# Antibody Fv design against a Spirosoma YCII-related domain-containing protein

Target: MQYIIHAYDHTDPDALDRRMAARPAHFTYVSQLKEKGQFLLGGALLDPAGKMIGSMLMLNMETEDQLNEYLKNDPYIVQGVWDTIDVKPFRQANV

Starting Fv: VH: QVQLVESGGGLVQPGGSLRLSCAASGLDFAEYPMNWVRQAPGKGLEWVSVIFGTGSTYYADSVKGRFTISRHNSKNTLYLEMNSLRPEDTAVYYCARKEVTFYTQSYVWGQGTTVTVSS VL: DIQLTQSPSSLSASVGDRVTITCQASQDVSKYLNWYQQKPGKAPKLLIYDASNLYTGVPSRFSASGSGTDFTFTISSLQPEDIATYYCQHLKRSRGPGLTFGGGTKVEIK

Predicted complex (target, then binder):
Amino acid sequence: MQYIIHAYDHTDPDALDRRMAARPAHFTYVSQLKEKGQFLLGGALLDPAGKMIGSMLMLNMETEDQLNEYLKNDPYIVQGVWDTIDVKPFRQANV
Amino acid sequence: QVQLVESGGGLVQPGGSLRLSCAASGLDFAEYPMNWVRQAPGKGLEWVSVIFGTGSTYYADSVKGRFTISRHNSKNTLYLEMNSLRPEDTAVYYCARKEVTFYTQSYVWGQGTTVTVSS
Amino acid sequence: DIQLTQSPSSLSASVGDRVTITCQASQDVSKYLNWYQQKPGKAPKLLIYDASNLYTGVPSRFSASGSGTDFTFTISSLQPEDIATYYCQHLKRSRGPGLTFGGGTKVEIK
């Protein structure tokens, strides 16, 4: 089952610094998921000035337990980079 | 199975100081943001403070300058140092940690420790 | 910061009655509003997440709706075990980290 994540960072003055501090660990973790075929696509959401304010990820998980393991371990979740996290089952359009 | 256990509550005079502790078990503590939330007698829940794994801290305006949140990661312990205590600080104090699952973003709560500020 | 205003602050109803509680946010909070139940001496328990979704294991007599600034929580048929205080709660997004709670609604049985 594919899942899409829309997540937004906190809006306080330290929010971007928290993201940048966690980013190396996040990239390492997501690269491991990619090697397992569990990460399909993702990137930063930007405001109009190009500042990173959130993330979008498309994941491929065989079970809900794998998805919950991801949600338990992503450094952006663990370290509180993301304030709100929306997860939806997703079907990619065949076009 | 996350468990959070608060301690250190008690009776203190106005202007006094007290340090609360929250022992965490059942997960890796060090990187999670940790919160204090309080509830005055007969009143609602009020967020007090958060500390992030980076060491960044935030406080409610009602306690800023008087309370200090800190953590000792090797002991899996969260602290709240309360100074210049006022009668309105009388409350049950909870520690709380955000938990994210596919269905929900919720908080794991401790059972609370009671602080009474009275002459 | 965002303010959550609950109404009523308390109510008393009979077993089997329909109970309705409202929560109004001072700013648009989209769907990011949860409902908690708290019994005396206990930590809050999540009942409803994201405005309308029933948490696992919560009885179907509990429901909620709304988005934006106006939210409603309903107990369709009040039971004796539903004596508690109910809170709406928002994930803080506007200015910084933290939690926002409504003032609570104390529910009692006549």

H: and L: mark the binder's heavy and light chains, and unprefixed residues belong to the target. Numbering is sequential along each chain. All structures and binding changes here were computed, not measured.

The site spanned helices and strands. CDR-H3 lay across a largely hydrophobic surface formed by Tyr3, Leu67, Leu71, Ile77, Ile85 and Val87, with Glu64 alongside. CDR-H1 met Val78 to Gly80, CDR-H2 faced Asp12, Asp14 and Arg18, and CDR-L1 approached Thr84 and Asp86.

## Trial 1: H:T101S

H:Thr101, in CDR-H3, only grazed Asn68 and Leu71. The predicted effect of H:T101S was neutral for binding. Serine made the same light contact, suggesting that threonine's methyl group contributed little. The starting design remained the current lead.

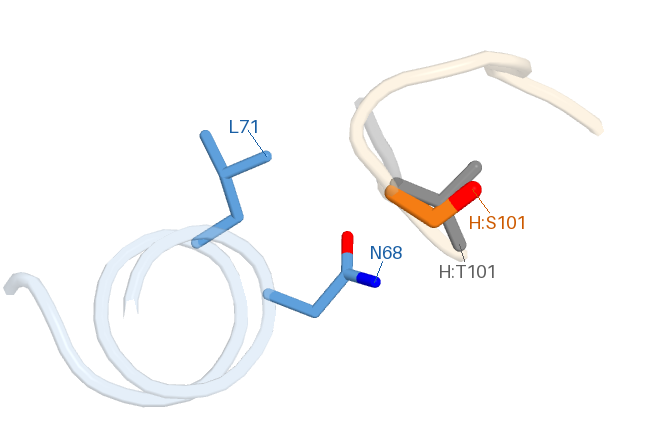
H:T101S near Asn68 and Leu71, with the old side chain gray, the new one orange and target residues blue. Dashes in these pictures mark polar contacts in a single prediction; a bond that most other predictions lack is treated as absent in the text.

## Trial 2: H:F102Y

H:Phe102, in CDR-H3, packed against Tyr3, Glu64, Leu67, Val87 and Pro89, and its backbone hydrogen-bonded to Asn68. The bottom line on H:F102Y was improved predicted binding, and it became the current lead.

Tyrosine kept these contacts except Pro89. Its hydroxyl may suit the partly polar surroundings, but no new hydrogen bond appeared to explain the gain.

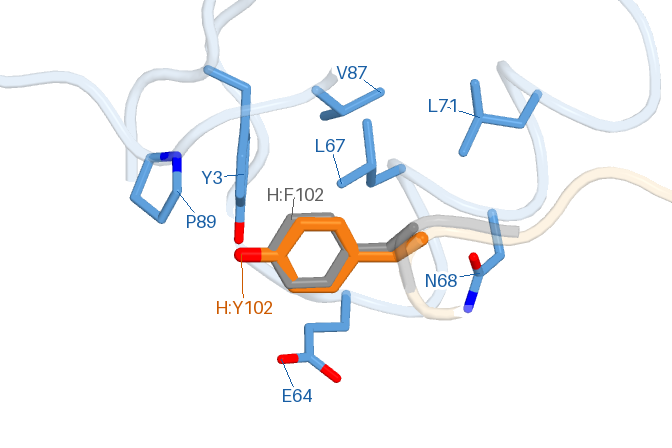
H:F102Y among Tyr3, Glu64, Leu67, Asn68 and Val87.

## Trial 3: H:V100H

H:Val100, in CDR-H3, sat against Leu71, Ile77 and Ile85. With H:V100H, modelled association was strongly disfavored relative to the current lead, which was kept.

Histidine lost Leu71, and a hydrogen bond gained between H:Tyr32 and the Lys72 backbone did not compensate. A larger, polar ring probably fitted poorly among these aliphatic side chains.

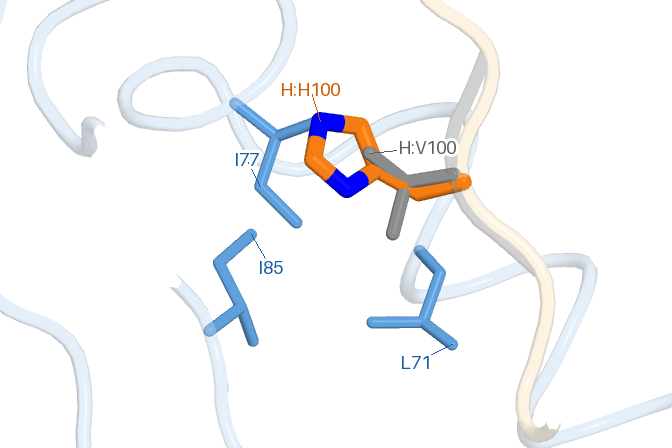
H:V100H beside Leu71, Ile77 and Ile85.

## Trial 4: H:Y102L

H:Tyr102 contacted Tyr3, Glu64, Leu67 and Val87. Incorporating H:Y102L reduced predicted affinity, so tyrosine stayed. Leucine preserved the backbone bond to Asn68 and most of the packing but missed Tyr3, suggesting that hydrophobicity could not replace the ring's reach and shape.

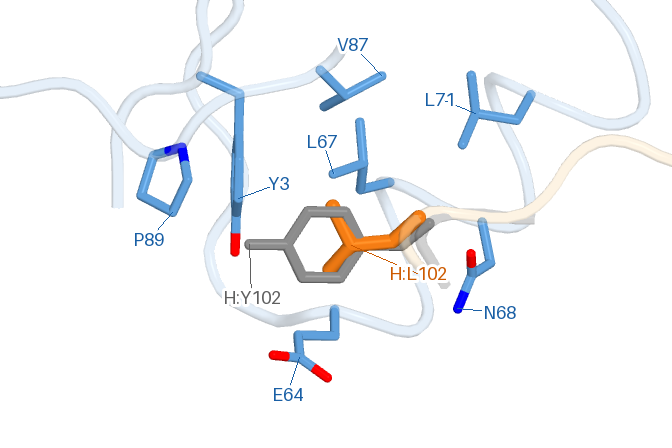
H:Y102L with Tyr3, Glu64, Leu67 and Val87.

## Trial 5: H:Y103R

H:Tyr103, in CDR-H3, packed against Glu64 and hydrogen-bonded to it. The computed effect of H:Y103R was favorable, and it joined H:F102Y in the current lead.

Arginine kept the packing and formed a salt bridge with Glu64, the likely source of the gain. Elsewhere, L:Lys92 gained contact with Thr84, while H:Tyr58 stopped packing against Asp14.

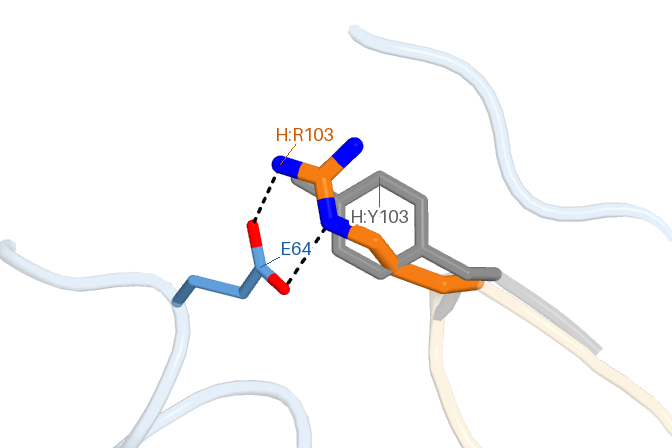
H:Y103R next to Glu64.

## Trial 6: L:Y32H

In the current lead, L:Tyr32 of CDR-L1 hydrogen-bonded to Asp86. L:Y32H left predicted binding essentially unaffected and was not adopted. Histidine merely brushed Thr84, and the neighboring salt bridge from L:Lys31 to Asp86 also disappeared. The bonds to Asp86 therefore seemed to add little.

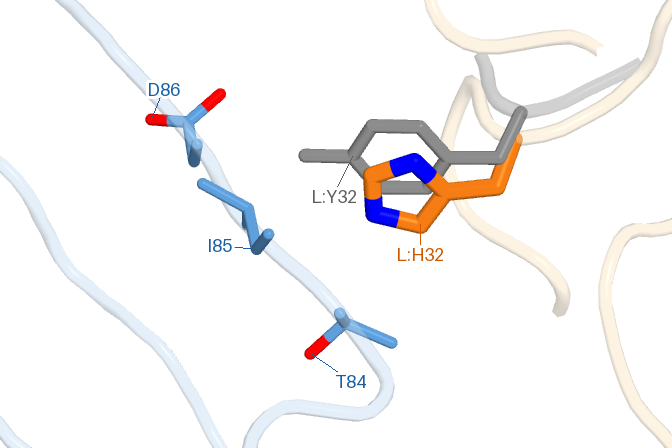
L:Y32H near Thr84, Ile85 and Asp86.

## Trial 7: H:Y58G

H:Tyr58, in CDR-H2, lay against Asp12 and hydrogen-bonded to Asp12 and Asp14. For the binder carrying H:Y58G, predicted association was on par with the current lead, which stood.

Glycine made no stable contact, but H:Ser56 now packed against Asp14 and hydrogen-bonded to Arg18, possibly offsetting the loss.

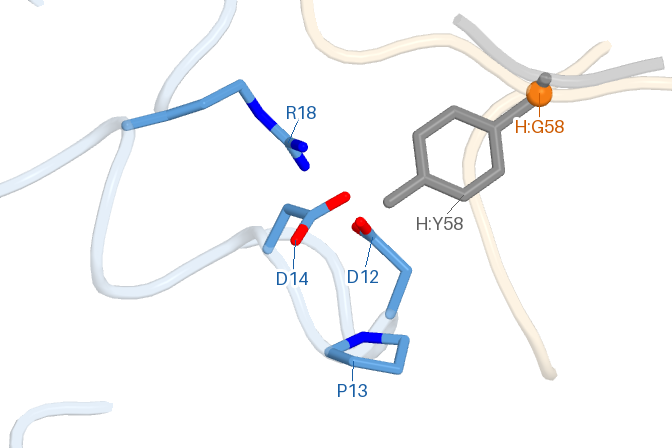
H:Y58G with Asp12, Pro13, Asp14 and Arg18.

## Trial 8: H:Y102K

The H:Tyr102 ring rested on Tyr3, Glu64, Leu67 and Val87. Incorporating H:Y102K sharply reduced predicted affinity, and it was discarded. The variant could not be placed reliably, so its contacts were unknown. A flexible chain ending in a concentrated charge may have been a poor match for this mostly nonpolar patch.

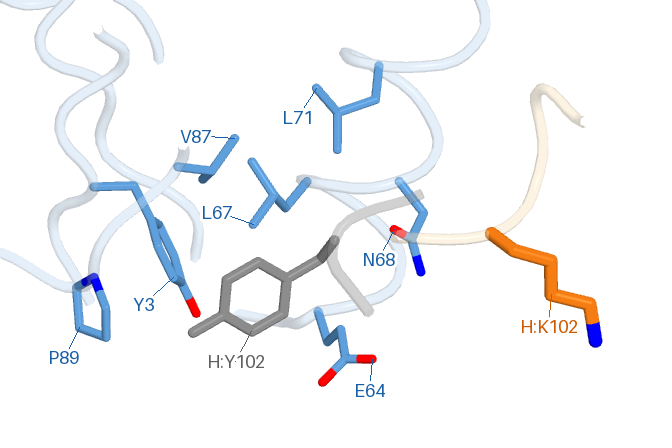
H:Y102K laid onto the earlier design's pose, near Tyr3, Glu64, Leu67 and Val87.

## Trial 9: H:P33S

H:Pro33, in CDR-H1, packed against Gln79 and Gly80. The modelled effect of H:P33S was unfavorable, so proline was retained. Serine only skimmed Val78, Gln79 and Gly80. Proline's ring probably supplied a close-fitting surface and may also have stiffened the loop.

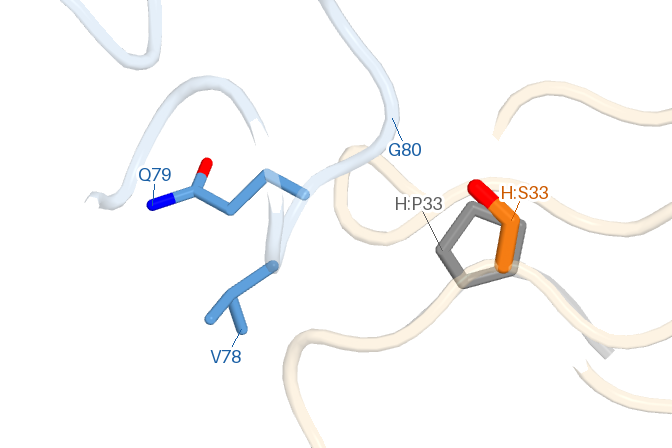
H:P33S beside Val78, Gln79 and Gly80.

## Trial 10: H:Y102D

H:Tyr102 lay between Glu64 and the Tyr3, Leu67 and Val87 patch. H:Y102D gave much poorer predicted binding and was dropped. No reliable binding geometry emerged. Aspartate would plausibly cover little of the patch while bringing a negative charge near Glu64.

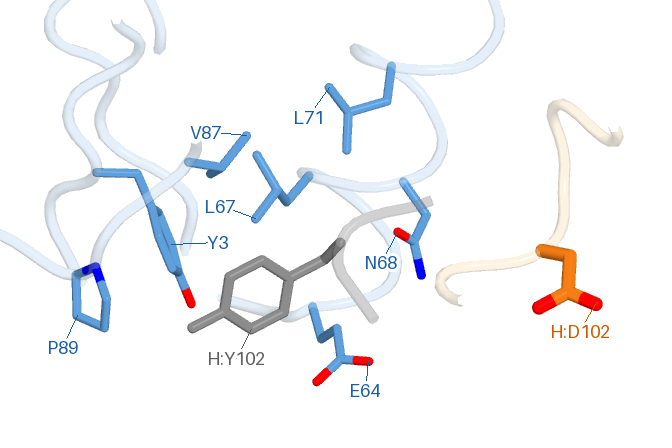
H:Y102D superimposed on the earlier design's pose, with Tyr3, Glu64, Leu67 and Val87.

## Trial 11: L:K31R

L:Lys31, in CDR-L1, formed a salt bridge with Asp86 but also lay near the like-charged Lys88. With L:K31R, computed association roughly matched that of the current lead, which was unchanged.

Arginine had no persistent target contact. Losing an attraction and a repulsion together may have balanced out, consistent with the dispensable salt bridge in trial 6.

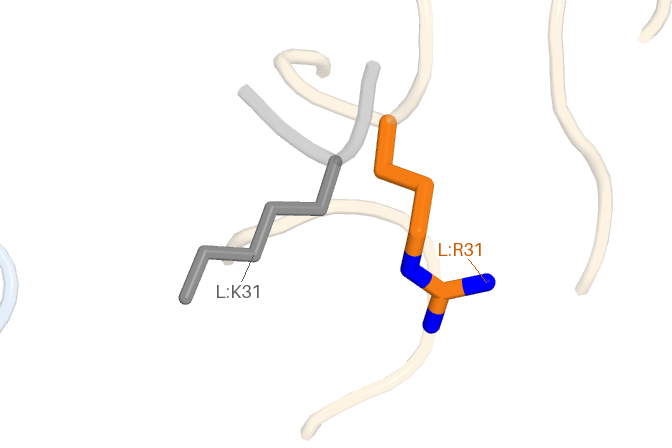
L:K31R with the old binder laid onto the new pose, and no target residue close enough to draw.

## Trial 12: H:Y102R

H:Tyr102 packed against Tyr3, Glu64, Leu67 and Val87. Incorporating H:Y102R lowered expected affinity, and it was not kept.

Arginine held the backbone bond to Asn68 and the packing except for Tyr3. Other contacts shifted: H:Glu31 gained a hydrogen bond to Gln79, for example, while H:Arg103 stopped packing against Glu64. The penalty was milder than lysine's, so charge alone was an insufficient explanation. Arginine's flat guanidinium group may have partly imitated a ring.

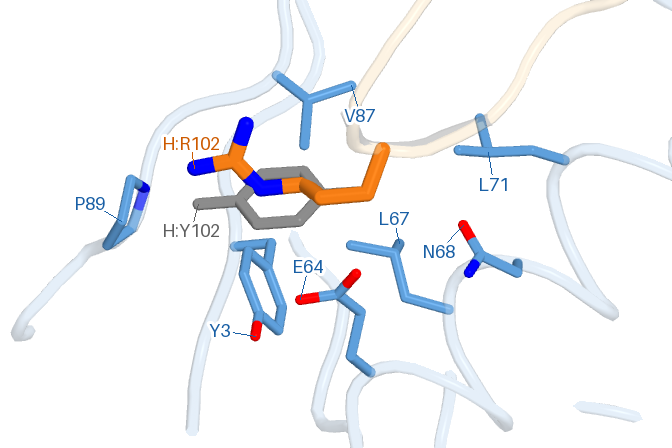
H:Y102R among Tyr3, Glu64, Leu67 and Val87.

## Trial 13: H:Y102V

Besides its ring contacts, H:Tyr102 bonded to Asn68 through its backbone. The predicted effect of H:Y102V was unfavorable, and the current lead stood.

Valine kept that bond and packed against Glu64, Leu67 and Asn68, but was apparently too short to reach Tyr3 or Val87. H:Gln105 gained packing against Ile85, while H:Arg103 lost its packing against Glu64.

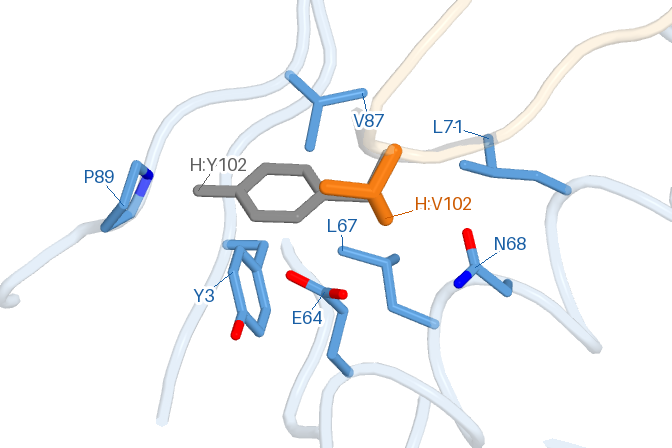
H:Y102V with Tyr3, Glu64, Leu67, Asn68 and Val87.

## Trial 14: H:Y32V

H:Tyr32, in CDR-H1, packed against Val78 and hydrogen-bonded to the Lys72 backbone. H:Y32V improved predicted binding and was carried into the current lead.

Valine lost the hydrogen bond and scarcely reached Val78, while H:Ser56 gained contact with Asp14. The local contacts did not explain the gain, though removing bulk may have let the heavy chain settle better.

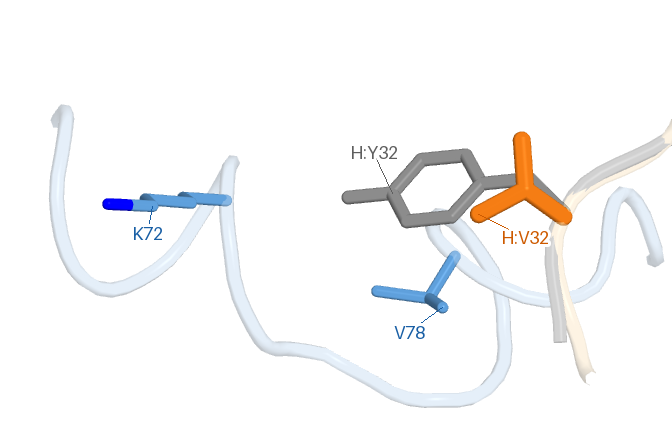
H:Y32V near Lys72 and Val78.

## Trial 15: L:R95A

L:Arg95, in CDR-L3, had no consistent target contact. For the binder carrying L:R95A, modelled association was disfavored relative to the current lead, so arginine stayed.

Alanine lightly touched Asp12, and L:Lys92 lost contact with Thr84. The cause was unclear, but arginine may have supported the loop's shape or attracted nearby aspartates from a distance.

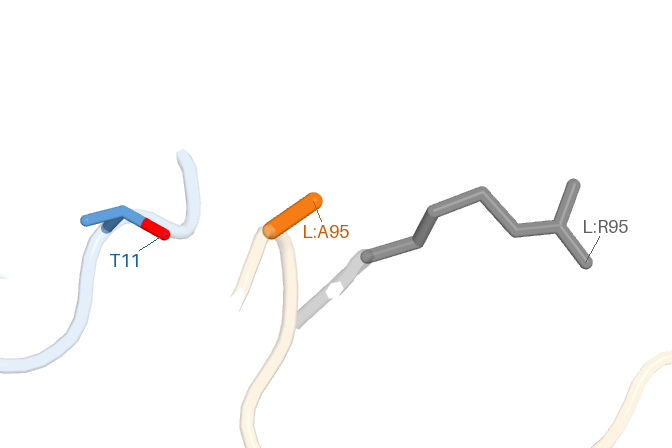
L:R95A near Thr11.

## Trial 16: L:K92Y

L:Lys92, in CDR-L3, packed against Asp83 and Thr84 and formed a salt bridge with Asp83. Incorporating L:K92Y reduced predicted affinity, and it was set aside.

Tyrosine kept the packing but not the salt bridge, suggesting that the charge mattered. Contacts from H:Phe52 to His10 and from H:Ser56 to Asp14 were also lost.

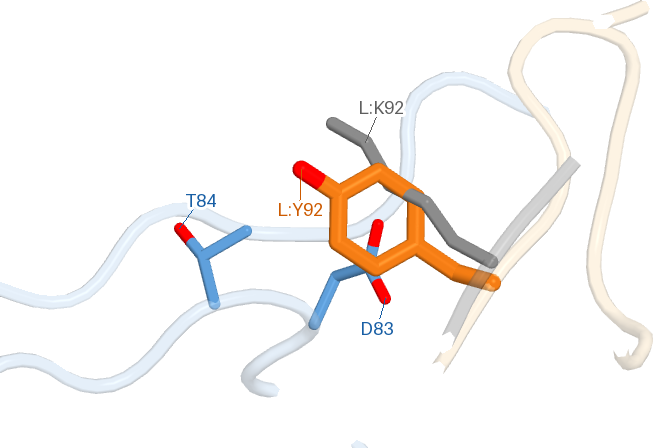
L:K92Y beside Asp83 and Thr84.

## What this target wants from a binder

The best design carried H:Y32V/H:F102Y/H:Y103R. It had a confidently modelled interface and was predicted to bind far better than the starting Fv.

Final Fv: VH: QVQLVESGGGLVQPGGSLRLSCAASGLDFAEVPMNWVRQAPGKGLEWVSVIFGTGSTYYADSVKGRFTISRHNSKNTLYLEMNSLRPEDTAVYYCARKEVTYRTQSYVWGQGTTVTVSS VL: DIQLTQSPSSLSASVGDRVTITCQASQDVSKYLNWYQQKPGKAPKLLIYDASNLYTGVPSRFSASGSGTDFTFTISSLQPEDIATYYCQHLKRSRGPGLTFGGGTKVEIK

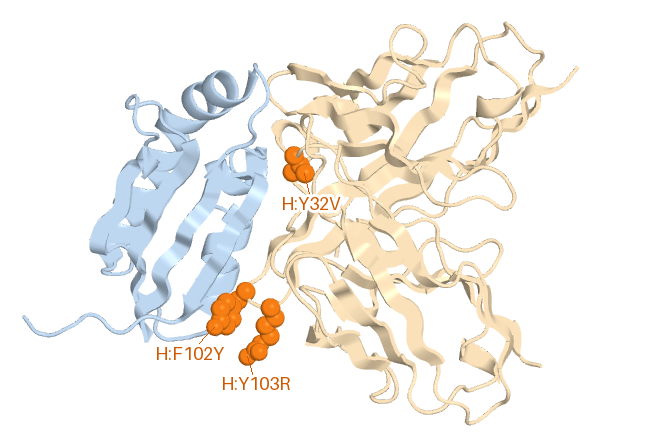
The final complex, with the target pale blue, the binder pale orange and side chains differing from the start as orange spheres.

The predictions favored an interface centered on CDR-H3: a compact hydrophobic residue at H:100 against Leu71, Ile77 and Ile85, an aromatic at H:102 reaching Tyr3, preferably tyrosine, and arginine at H:103 paired with Glu64. Around this core, they favored proline at H:33, valine over tyrosine at H:32, lysine at L:92 facing Asp83, and arginine at L:95.

H:101, H:58, L:31 and L:32 each tolerated the substitution tried, so a modelled hydrogen bond or salt bridge did not always mark an important position. The predictions argued against trading away the charge at L:92 or L:95 or replacing the ring at H:102 with a nonaromatic side chain, and most strongly against lysine or aspartate at H:102 and histidine at H:100.